# Mutations in a nanobody against an alphaproteobacterial cupin domain protein

A glutamate gives this site its character: it is a negative charge on a strand surface made mostly of small nonpolar side chains, with arginines nearby. The target is a cupin domain-containing protein from Alphaproteobacteria, and the binder is a nanobody. Every statement about binding here rests on a computed score for a modelled interface, and nothing was measured.

Target sequence: MGGKKLLIVALAAPALFATVTTRAQDNAVHGVARVVLGAALPAAAPGQELSLRRVTFAPKASIPGEVHPGMQVVSVVSGHLGLQVLGGVALVRRVQPDGSMGPQQEVHAGPTALLLNPGDTVVEMETLVLHPFNPDSQPLVVLAASLLQIGKPQSIAIQQPVVIR

Starting nanobody sequence: EVQLVESGGGLVQPGGSLRLSCAASGFTFSDYYMAWFRQAPGKEREFVAESDTSGILEYGASVVGRFTMSRDDSKNTVYLQMNSLRAEDTAVYYCAASRGSTLTGRPDYWGQGTLVTVSS

Co-folded model of the target and the binder:
């Protein structure tokens, strides 16, 4: 069994209070651009909207905690996706050295973030609360296929967990 | 009463620029996605751009790289800077507000529109 559950990036020590240093240092860099590549109202899923977006994170850009009113499937195109699960479960598959997709792995909420490589995929269930970010000095590009409830916010901002000690 | 009032439309030559504004009132502006749509003669209304409540922007593929949307919550206003305009950008441009994103044109509120004509 050669499958790894996930690449773990430790962001904070457990059991320690980490001071939120300042709101100025935590100012979200909203260098996130989304380009809608297609959208439709599928007859098979009334009340929902199917869409495909190309999402570009500028170097070091991040989205604070968010939840979607539906499901997304995300594929990393270029760069590396940092992903912290703040609530719920993400379903991750990693591209293998031979180009095939590895087994689906569950990623649960916790203080560590995953680092996802080009070709890796994430299924975001409708109750997932996530913090995606670009850890690199190069642009991150992902494709996001979404099936979301019509008339609901596409992304509902959630207060970032404060690691205060 | 909700109002969305667009302004800034007009006649411009190909390659020119225009800046549209939409002043909003009658709802809590910071709780709403704001969007721009357009409708050319004989065509369906087309998504142009939107801003979520945090200011994150989305663009239609036909305008990305040429149009820039911005949002000023302190003035209850959104803007659309349109550069490198082309004849196919000729349309009535509508401001829209919604509690959530709808790329297929089902917002909660529409403005009356402002006409942009790109013609030599």
């Amino acid at each position: 069994m050669g499958g790894k559950k996930l690449l773990i990036v430790a962001l904070a020590a457990p059991a320690l209070f980490a001071t939120v240093t300042t709101r100025a240092q935590d100012n979200a860099v909203h260098g996130v651009a989304r380009v809608v590549l297609g959208a439709a109202l599928p007859a098979a899923a009334p009340g929902q909207e199917l869409s495909l977006r190309r999402v570009t994170f500028a170097p070091k850009a991040s989205i604070p905690g968010e939840v979607h009113p539906g499901m997304q499937v995300v594929s990393v195109v270029s760069g590396h996706l940092g992903l912290q699960v703040l609530g719920g479960v993400a379903l991750v598959r990693r591209v293998q050295p031979d180009g095939s997709m590895g087994p689906q792995q569950e990623v649960h909420a916790g203080p560590t973030a995953l680092l996802l490589n080009p070709g890796d995929t994430v299924v975001e269930m409708e109750t997932l609360v996530l913090h995606p970010f670009n850890p690199d000095s190069q642009p991150l590009v992902v494709l996001a296929a979404s099936l979301l409830q019509i008339g609901k916010p596409q992304s509902i901002a959630i207060q970032q967990p404060v690691v205060i000690r | 009463e909700v109002q969305l009032v667009e302004s800034g439309g007009g006649l411009v030559q190909p390659g020119g620029s225009l800046r549209l504004s939409c002043a909003a009132s009658g709802f809590t502006f910071s709780d709403y996605y704001m969007a721009w749509f357009r409708q050319a003669p004989g065509k369906e209304r087309e998504f142009v751009a939107e801003s979520d409540t945090s200011g994150i922007l989305e663009y239609g593929a036909s305008v990305v790289g040429r149009f820039t949307m911005s949002r000023d919550d302190s003035k209850n206003t959104v803007y659309l800077q349109m550069n490198s305009l082309r004849a196919e950008d000729t349309a009535v441009y509508y401001c829209a507000a919604s509690r959530g994103s709808t790329l297929t044109g089902r917002p909660d509120y529409w403005g009356q529109g402002t006409l942009v004509t790109v013609s030599s």

Numbering runs sequentially along each chain and does not follow an antibody scheme. The target's glutamate is E49. Near it lie the target's R34 and R53, the nonpolar V35, V36, A39, A40 and L41, and a loop from I150 to S155.

In the starting design, binder CDR2 ran along the R34 strand, where E58 formed a salt bridge with R53 and D52 formed one with R34. Binder CDR3 placed L103 on V36 and A39, and T104 beside L41 and E49. Y33 in CDR1 reached P153 and Q154. Each design below was compared with the best one so far, called the baseline.

## G100S/S101V

These two neighboring CDR3 mutations were together predicted to be highly damaging, so the baseline stayed as it was. G100 had only grazed G151, K152 and P153, while S101 paired backbone to backbone with K152. With both changed, the model no longer settled on a reliable placement. Added bulk at 100 may have crowded the loop, but the pair cannot be separated.

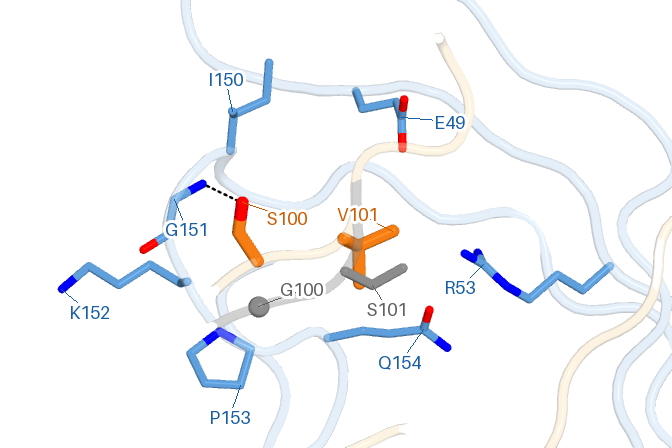
G100S/S101V in close-up, with the old side chains gray, the new ones orange and target residues including E49, K152 and P153 blue. In every panel, a dashed line is a polar contact in that particular model; some don't hold up in repeat predictions, and the text doesn't count them.

## S98G/S101A

This CDR3 pair was predicted to improve binding, and both mutations were carried forward. Residue 98 had no lasting target contact before or after. S101 gave up its backbone pairing with K152, and A101 rested against Q154 instead. The binder shifted, and Y33 lost its hydrogen bond to the backbone of Q154. Contacts were mostly lost here, so they do not explain the gain.

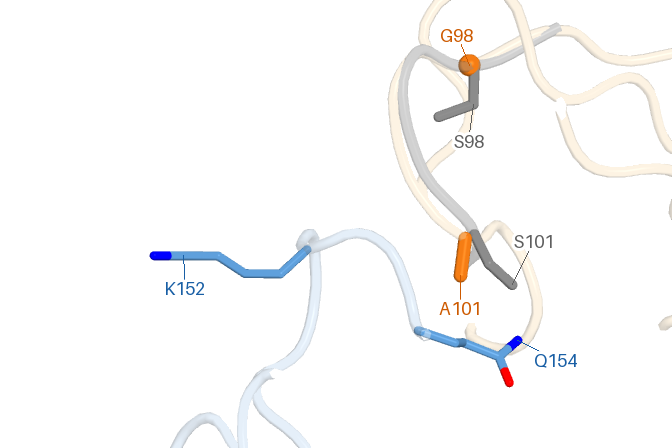
S98G/S101A, with the old binder laid onto the new pose and target residues K152 and Q154 drawn.

## S54G/A101S/P107A

One CDR2 mutation and two in CDR3 gave a predicted gain in binding, and all three joined the baseline. S54 had brushed A28 and V29, whereas G54 had no steady contact, and residue 107 touched nothing in either form. The restored S101 now made a hydrogen bond to E49, a plausible benefit because a hydroxyl suits a carboxylate. The pose also moved: F47 regained V36 and T104 reached A39 and A40, while I56 lost V32 and L57 lost its backbone pairing with R34. The credit cannot be divided among the three.

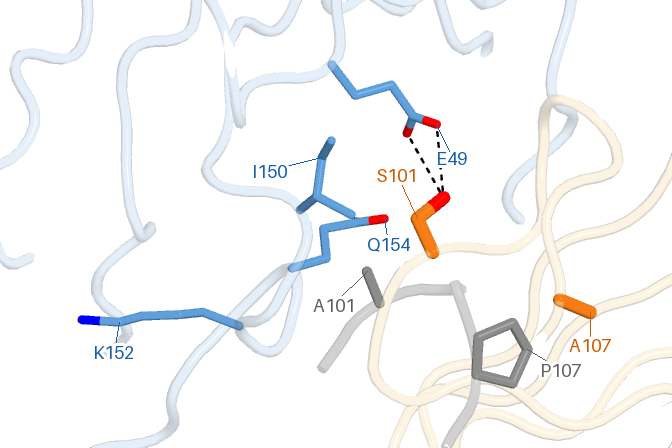
A101S and P107A in close-up, with target residues E49, I150, K152 and Q154.

## L57T

On its own, this CDR2 mutation was predicted to weaken binding, and L57 was kept. Leucine and threonine both made only slight contact with R34, although the pose shifted. Threonine is smaller and more polar, which may suit this position less well, but the contacts themselves show little reason for the loss.

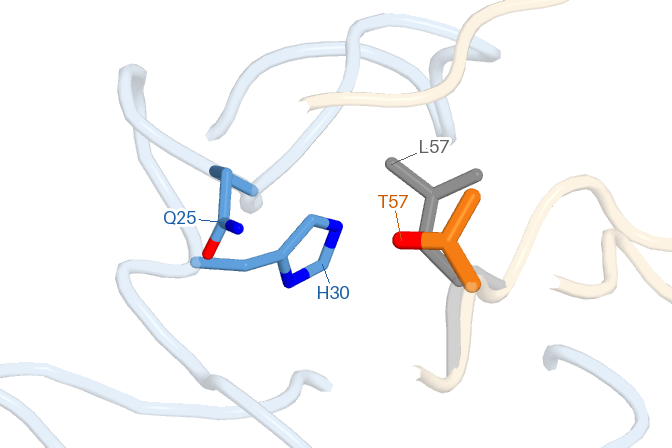
L57T in close-up, with target residues Q25 and H30.

## G100E/S101K/R106L

Together, these three CDR3 mutations were predicted to be severely harmful, and none was kept. G100 had lightly touched I150 and G151, S101 had bonded to E49, and R106 had lain against L41. None of these contacts could be placed reliably afterward. A lysine near E49 might look attractive on charge alone, but the contacts do not show which change did the harm.

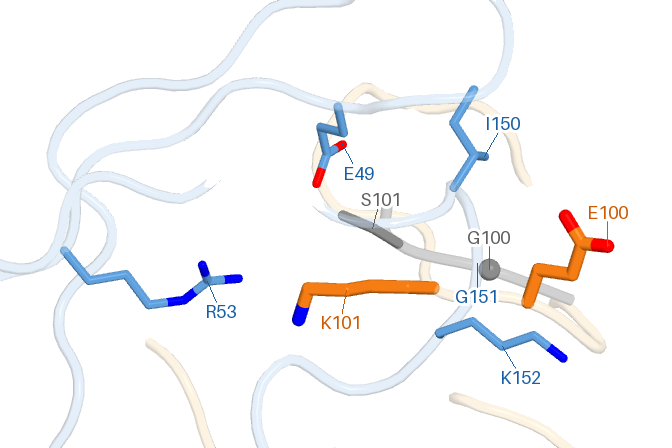
G100E and S101K in close-up, with target residues including E49, R53 and K152.

## S101D

This single mutation in CDR3 was predicted to impair binding strongly, so serine stayed. S101 had made a hydrogen bond to E49, and D101 instead set a second negative charge beside it. Repulsion between the two acids is the likely reason. T104 also lost A39 and A40, and the backbone pairing that L57 regained with R34 did not make up for it.

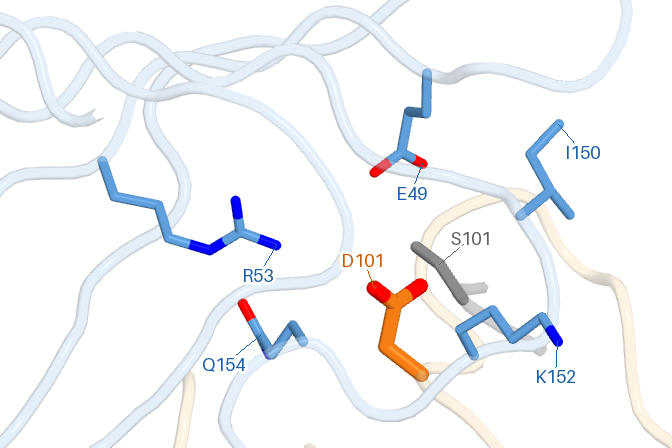
S101D in close-up, with target residues including E49, R53 and K152.

## Y33F

Removing one hydroxyl from CDR1 produced a large predicted gain, and F33 entered the baseline. Y33 had used its side chain to hydrogen-bond to the backbone of K152. F33 gave up that bond and lay against G151. A fully nonpolar ring, with no hydroxyl to satisfy, probably suits this glycine surface better. As the only change, this mutation can take the credit.

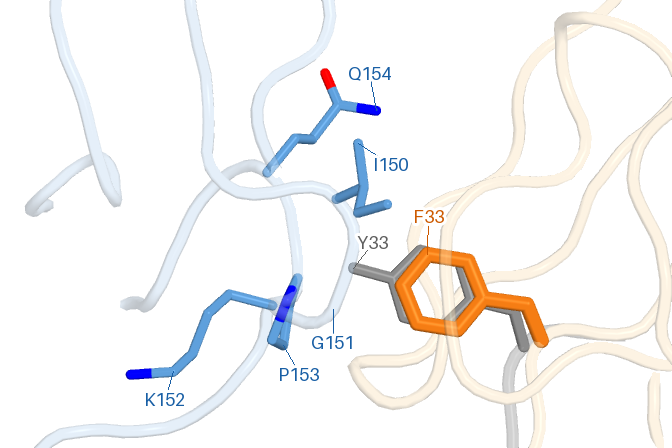
Y33F in close-up, with target residues I150 to Q154.

## T104A

Trimming this CDR3 side chain was predicted to be very damaging, and T104 was retained. A104 still lay against A39, A40 and L41, and its backbone gained a hydrogen bond to E49. Elsewhere, F33 reached K152 and L57 reached V29, while I56 lost Q154 and L103 lost A39. The contacts do not account for so large a loss.

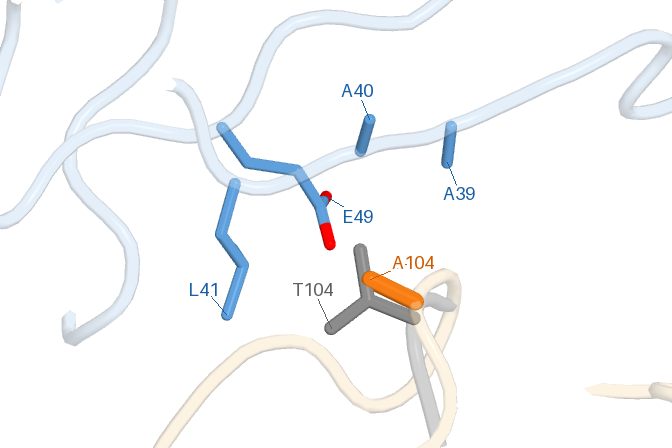
T104A, with the old binder laid onto the new pose and target residues A39, A40, L41 and E49 drawn.

## T104Y

A large aromatic at the same position was also predicted to weaken binding greatly, leaving the baseline unchanged. T104 had fitted against A39, A40 and L41, but with Y104 no dependable arrangement emerged. Tyrosine is probably too big for the space that threonine occupied.

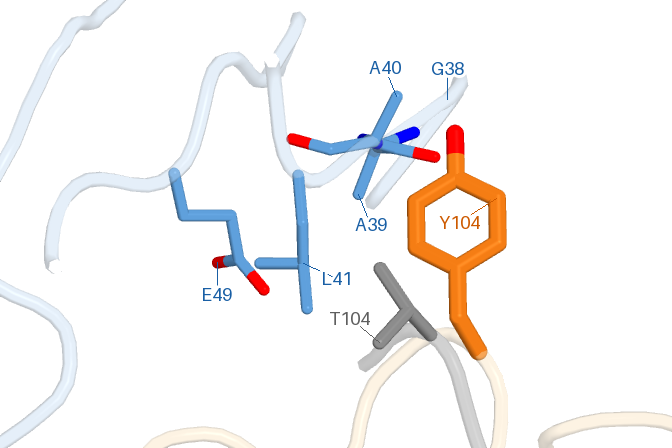
T104Y, laid onto the earlier pose, with target residues including A39, L41 and E49.

## F33T/L103V

Shrinking one side chain in CDR1 and another in CDR3 was predicted to be harmful, and neither mutation was adopted. T33 lost the contact with G151, and V103 kept V36 but let go of A39 and E49. Less nonpolar surface at both positions is a reasonable explanation. The shifted pose also cost D52 its contacts with P153 and Q154, although T104 gained E49 and R106 gained I150.

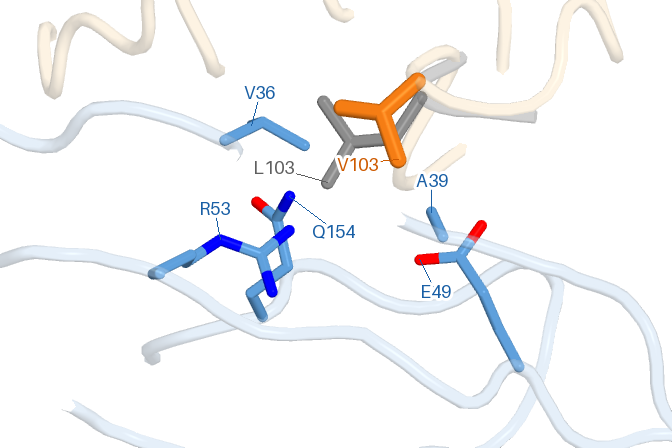
L103V, with the old binder laid onto the new pose and target residues V36, A39, E49, R53 and Q154 drawn.

## D52S/T53A

For this CDR2 pair the prediction was a large loss, and D52 and T53 remained. D52 had rested on P153 and used its side chain to hydrogen-bond to the backbone of Q154, while T53 only brushed P153. Neither contact could be modelled reliably afterward. Serine is shorter and uncharged, so it may not replace aspartate here, though T53A could have contributed.

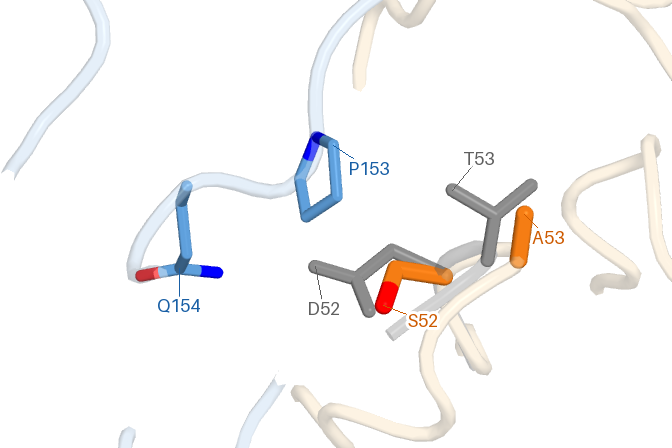
D52S/T53A, laid onto the earlier pose, with target residues P153 and Q154.

## G54S/L57T/R106E

This combination was predicted to be strongly detrimental, and the baseline held. G54 had paired backbone to backbone with Q25, the backbone of L57 had bonded to N27, and R106 had barely met L41. All three contacts became uncertain. L57T had already been unfavorable alone, but here its share cannot be told from the glycine replacement or the charge reversal.

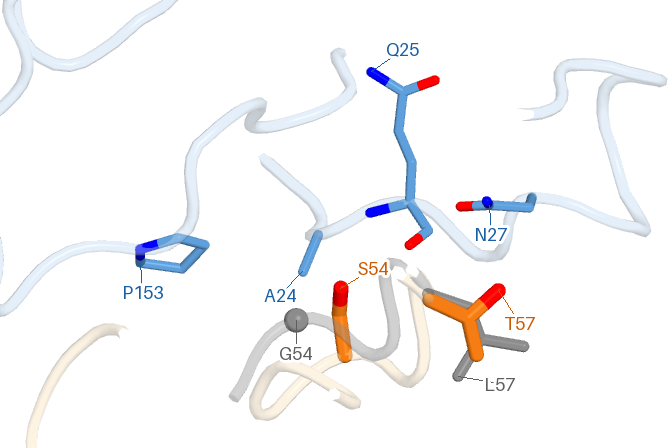
G54S and L57T, laid onto the earlier pose, with target residues A24, Q25, N27 and P153.

## Y59H/T104N

Binding was predicted to weaken with this CDR2 and CDR3 pair, so both original residues stayed. H59 kept the backbone pairing with R34 and V36. N104 kept A39, A40 and L41 and even added hydrogen bonds to E49 and to the backbone of A40. The contacts therefore give no reason for the loss, and extra hydrogen bonds did not ensure a better prediction.

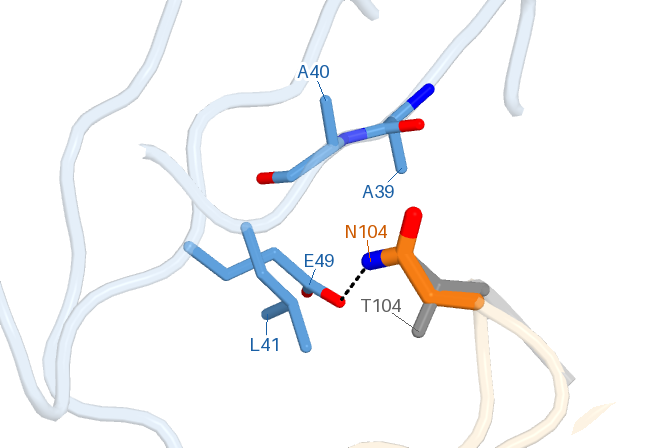
T104N in close-up, with target residues A39, A40, L41 and E49.

## D52E/S101N/L103K

These three mutations, one in CDR2 and two in CDR3, were predicted to impair binding, and the baseline did not change. E52 kept the contacts of D52 and added a hydrogen bond to the Q154 side chain. N101 still bonded to E49. K103 formed a salt bridge with E49 but also sat close to R53, and that repulsion may have offset the attraction. F33 lost G151 as well, so no single cause stands out.

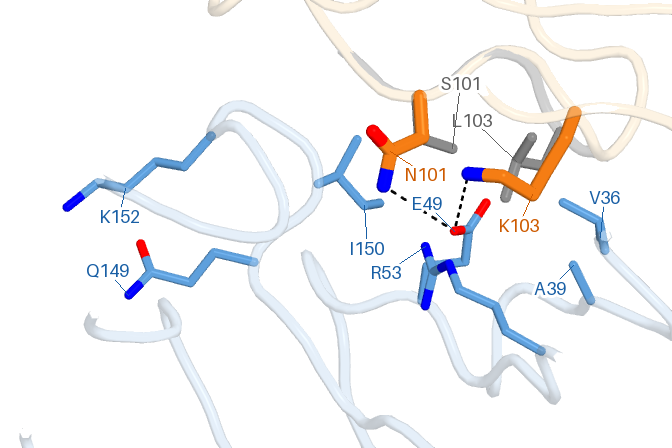
S101N and L103K in close-up, with target residues including V36, E49 and R53.

## D52F/L57D/Y59F

All three of these CDR2 mutations together were predicted to be extremely unfavorable, and none was kept. D52 had contacted P153 and Q154, the backbone of L57 had bonded to N27, and Y59 had paired through its backbone with R34 and V36. The model lost confidence in all of these. Replacing an acid with an aromatic and a leucine with an acid changes the local chemistry sharply, but the effects cannot be separated.

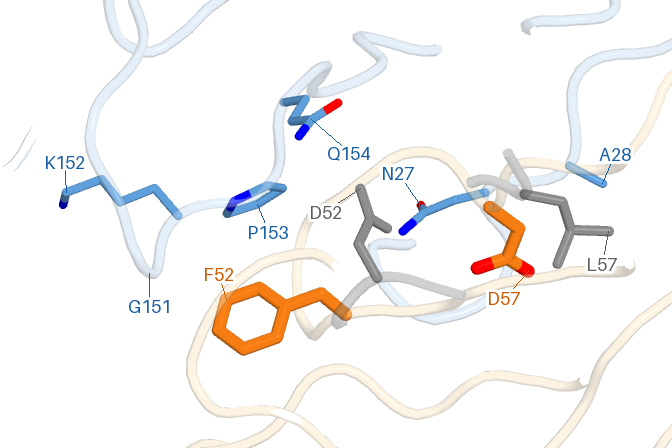
D52F and L57D in close-up, with target residues including N27, P153 and Q154.

## S101T

Adding a single methyl group in CDR3 was predicted to be disadvantageous, and serine was kept. T101 retained the hydrogen bond to E49 and the backbone pairing with I150, and it also lay against both residues. The extra bulk may fit poorly, since the only contact lost was that of I56 with Q154.

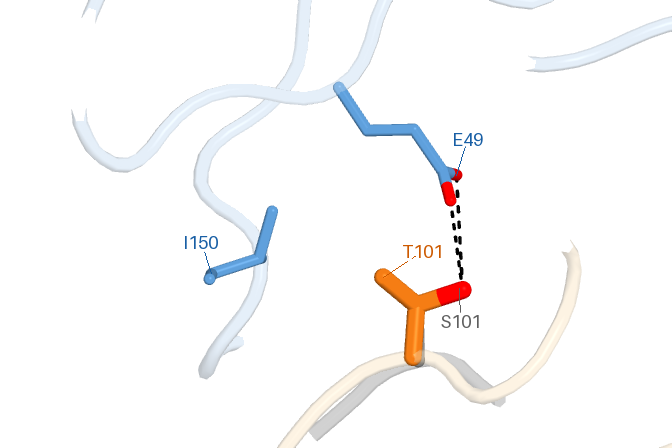
S101T in close-up, with target residues E49 and I150.

## L57N/T104L

This CDR2 and CDR3 pair was predicted to reduce binding, and the baseline was retained. N57 lost the backbone hydrogen bond to N27 and only skimmed R34. L104 held the same three nonpolar neighbors as T104. E58 lost its packing against R53, while R106 gained I150. The weaker CDR2 contacts may explain the result, though leucine at 104 could also have played a part.

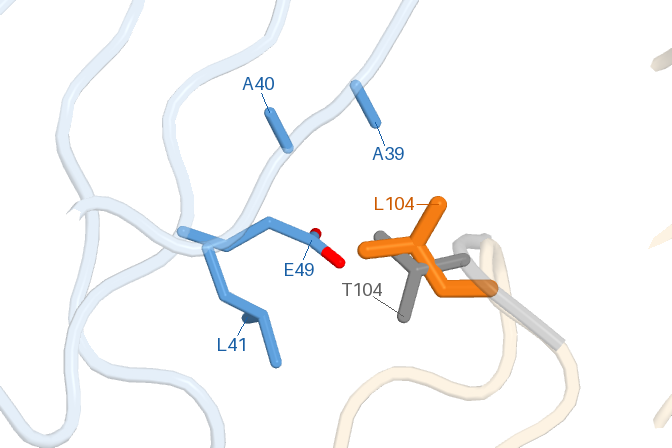
T104L in close-up, with target residues A39, A40, L41 and E49.

## F33W/Y59G/S101E

Spread over all three CDRs, these mutations were predicted to be profoundly damaging, and the baseline stood. F33 had lain on G151, Y59 had paired with R34 and V36, and S101 had bonded to E49. No trustworthy pose remained. E101 would bring a second acid toward E49, a likely problem given S101D, but the larger W33 and the bare G59 may have contributed.

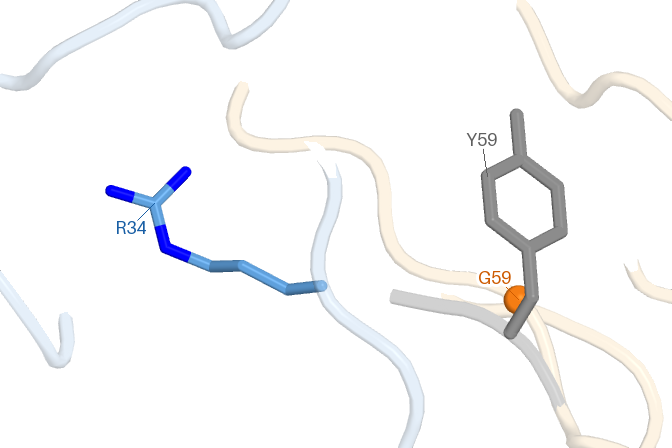
Y59G, laid onto the earlier pose, with target residue R34.

## The best design overall

The best design was the baseline set by Y33F. It differs from the start by Y33F, S54G, S98G and P107A, with S101 back to its original serine, and it carries a large predicted gain over the starting design.

Final nanobody sequence: EVQLVESGGGLVQPGGSLRLSCAASGFTFSDYFMAWFRQAPGKEREFVAESDTGGILEYGASVVGRFTMSRDDSKNTVYLQMNSLRAEDTAVYYCAAGRGSTLTGRADYWGQGTLVTVSS

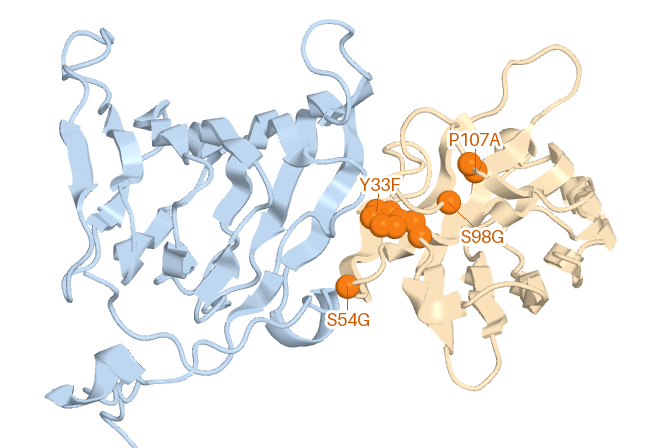
The whole final complex, with the target pale blue, the binder pale orange and the side chains that differ from the start shown as orange spheres.

## What this target wants from a binder

The predictions favor a flat, nonpolar aromatic at binder position 33, against the target's G151. Phenylalanine over tyrosine is the clearest lesson, because that mutation was tested alone. Threonine and tryptophan did worse, but only alongside other changes.

Around E49, position 101 favors a small side chain with a hydroxyl. Aspartate and threonine each lost when tested alone, so an added acid or extra bulk is best avoided. Alanine appeared in one improved pair, so the hydroxyl is not proven essential. Position 104 favors threonine: alanine and tyrosine were both strongly unfavorable alone, and asparagine and leucine did worse in combinations. Leucine at 103 covers V36 and A39. Valine and lysine there came only in losing combinations, and lysine also met R53.

In CDR2, D52 suits P153 and Q154, and every replacement was unfavorable, though always with company. L57 is preferred over threonine, and asparagine and aspartate fared no better in combinations. Y59 pairs through its backbone, and its replacements also lost only in combinations. E58, which was never varied, offers a negative charge to R53, and the untested I56 covers Q25, R34 and Q154.

Glycine at 54 came with one gain, and its reversal came with a loss, but neither test isolated it. Changes at G100 appeared only in strongly unfavorable combinations. Above all, new contacts alone are a poor guide: several mutations added hydrogen bonds or a salt bridge and were still predicted to weaken binding.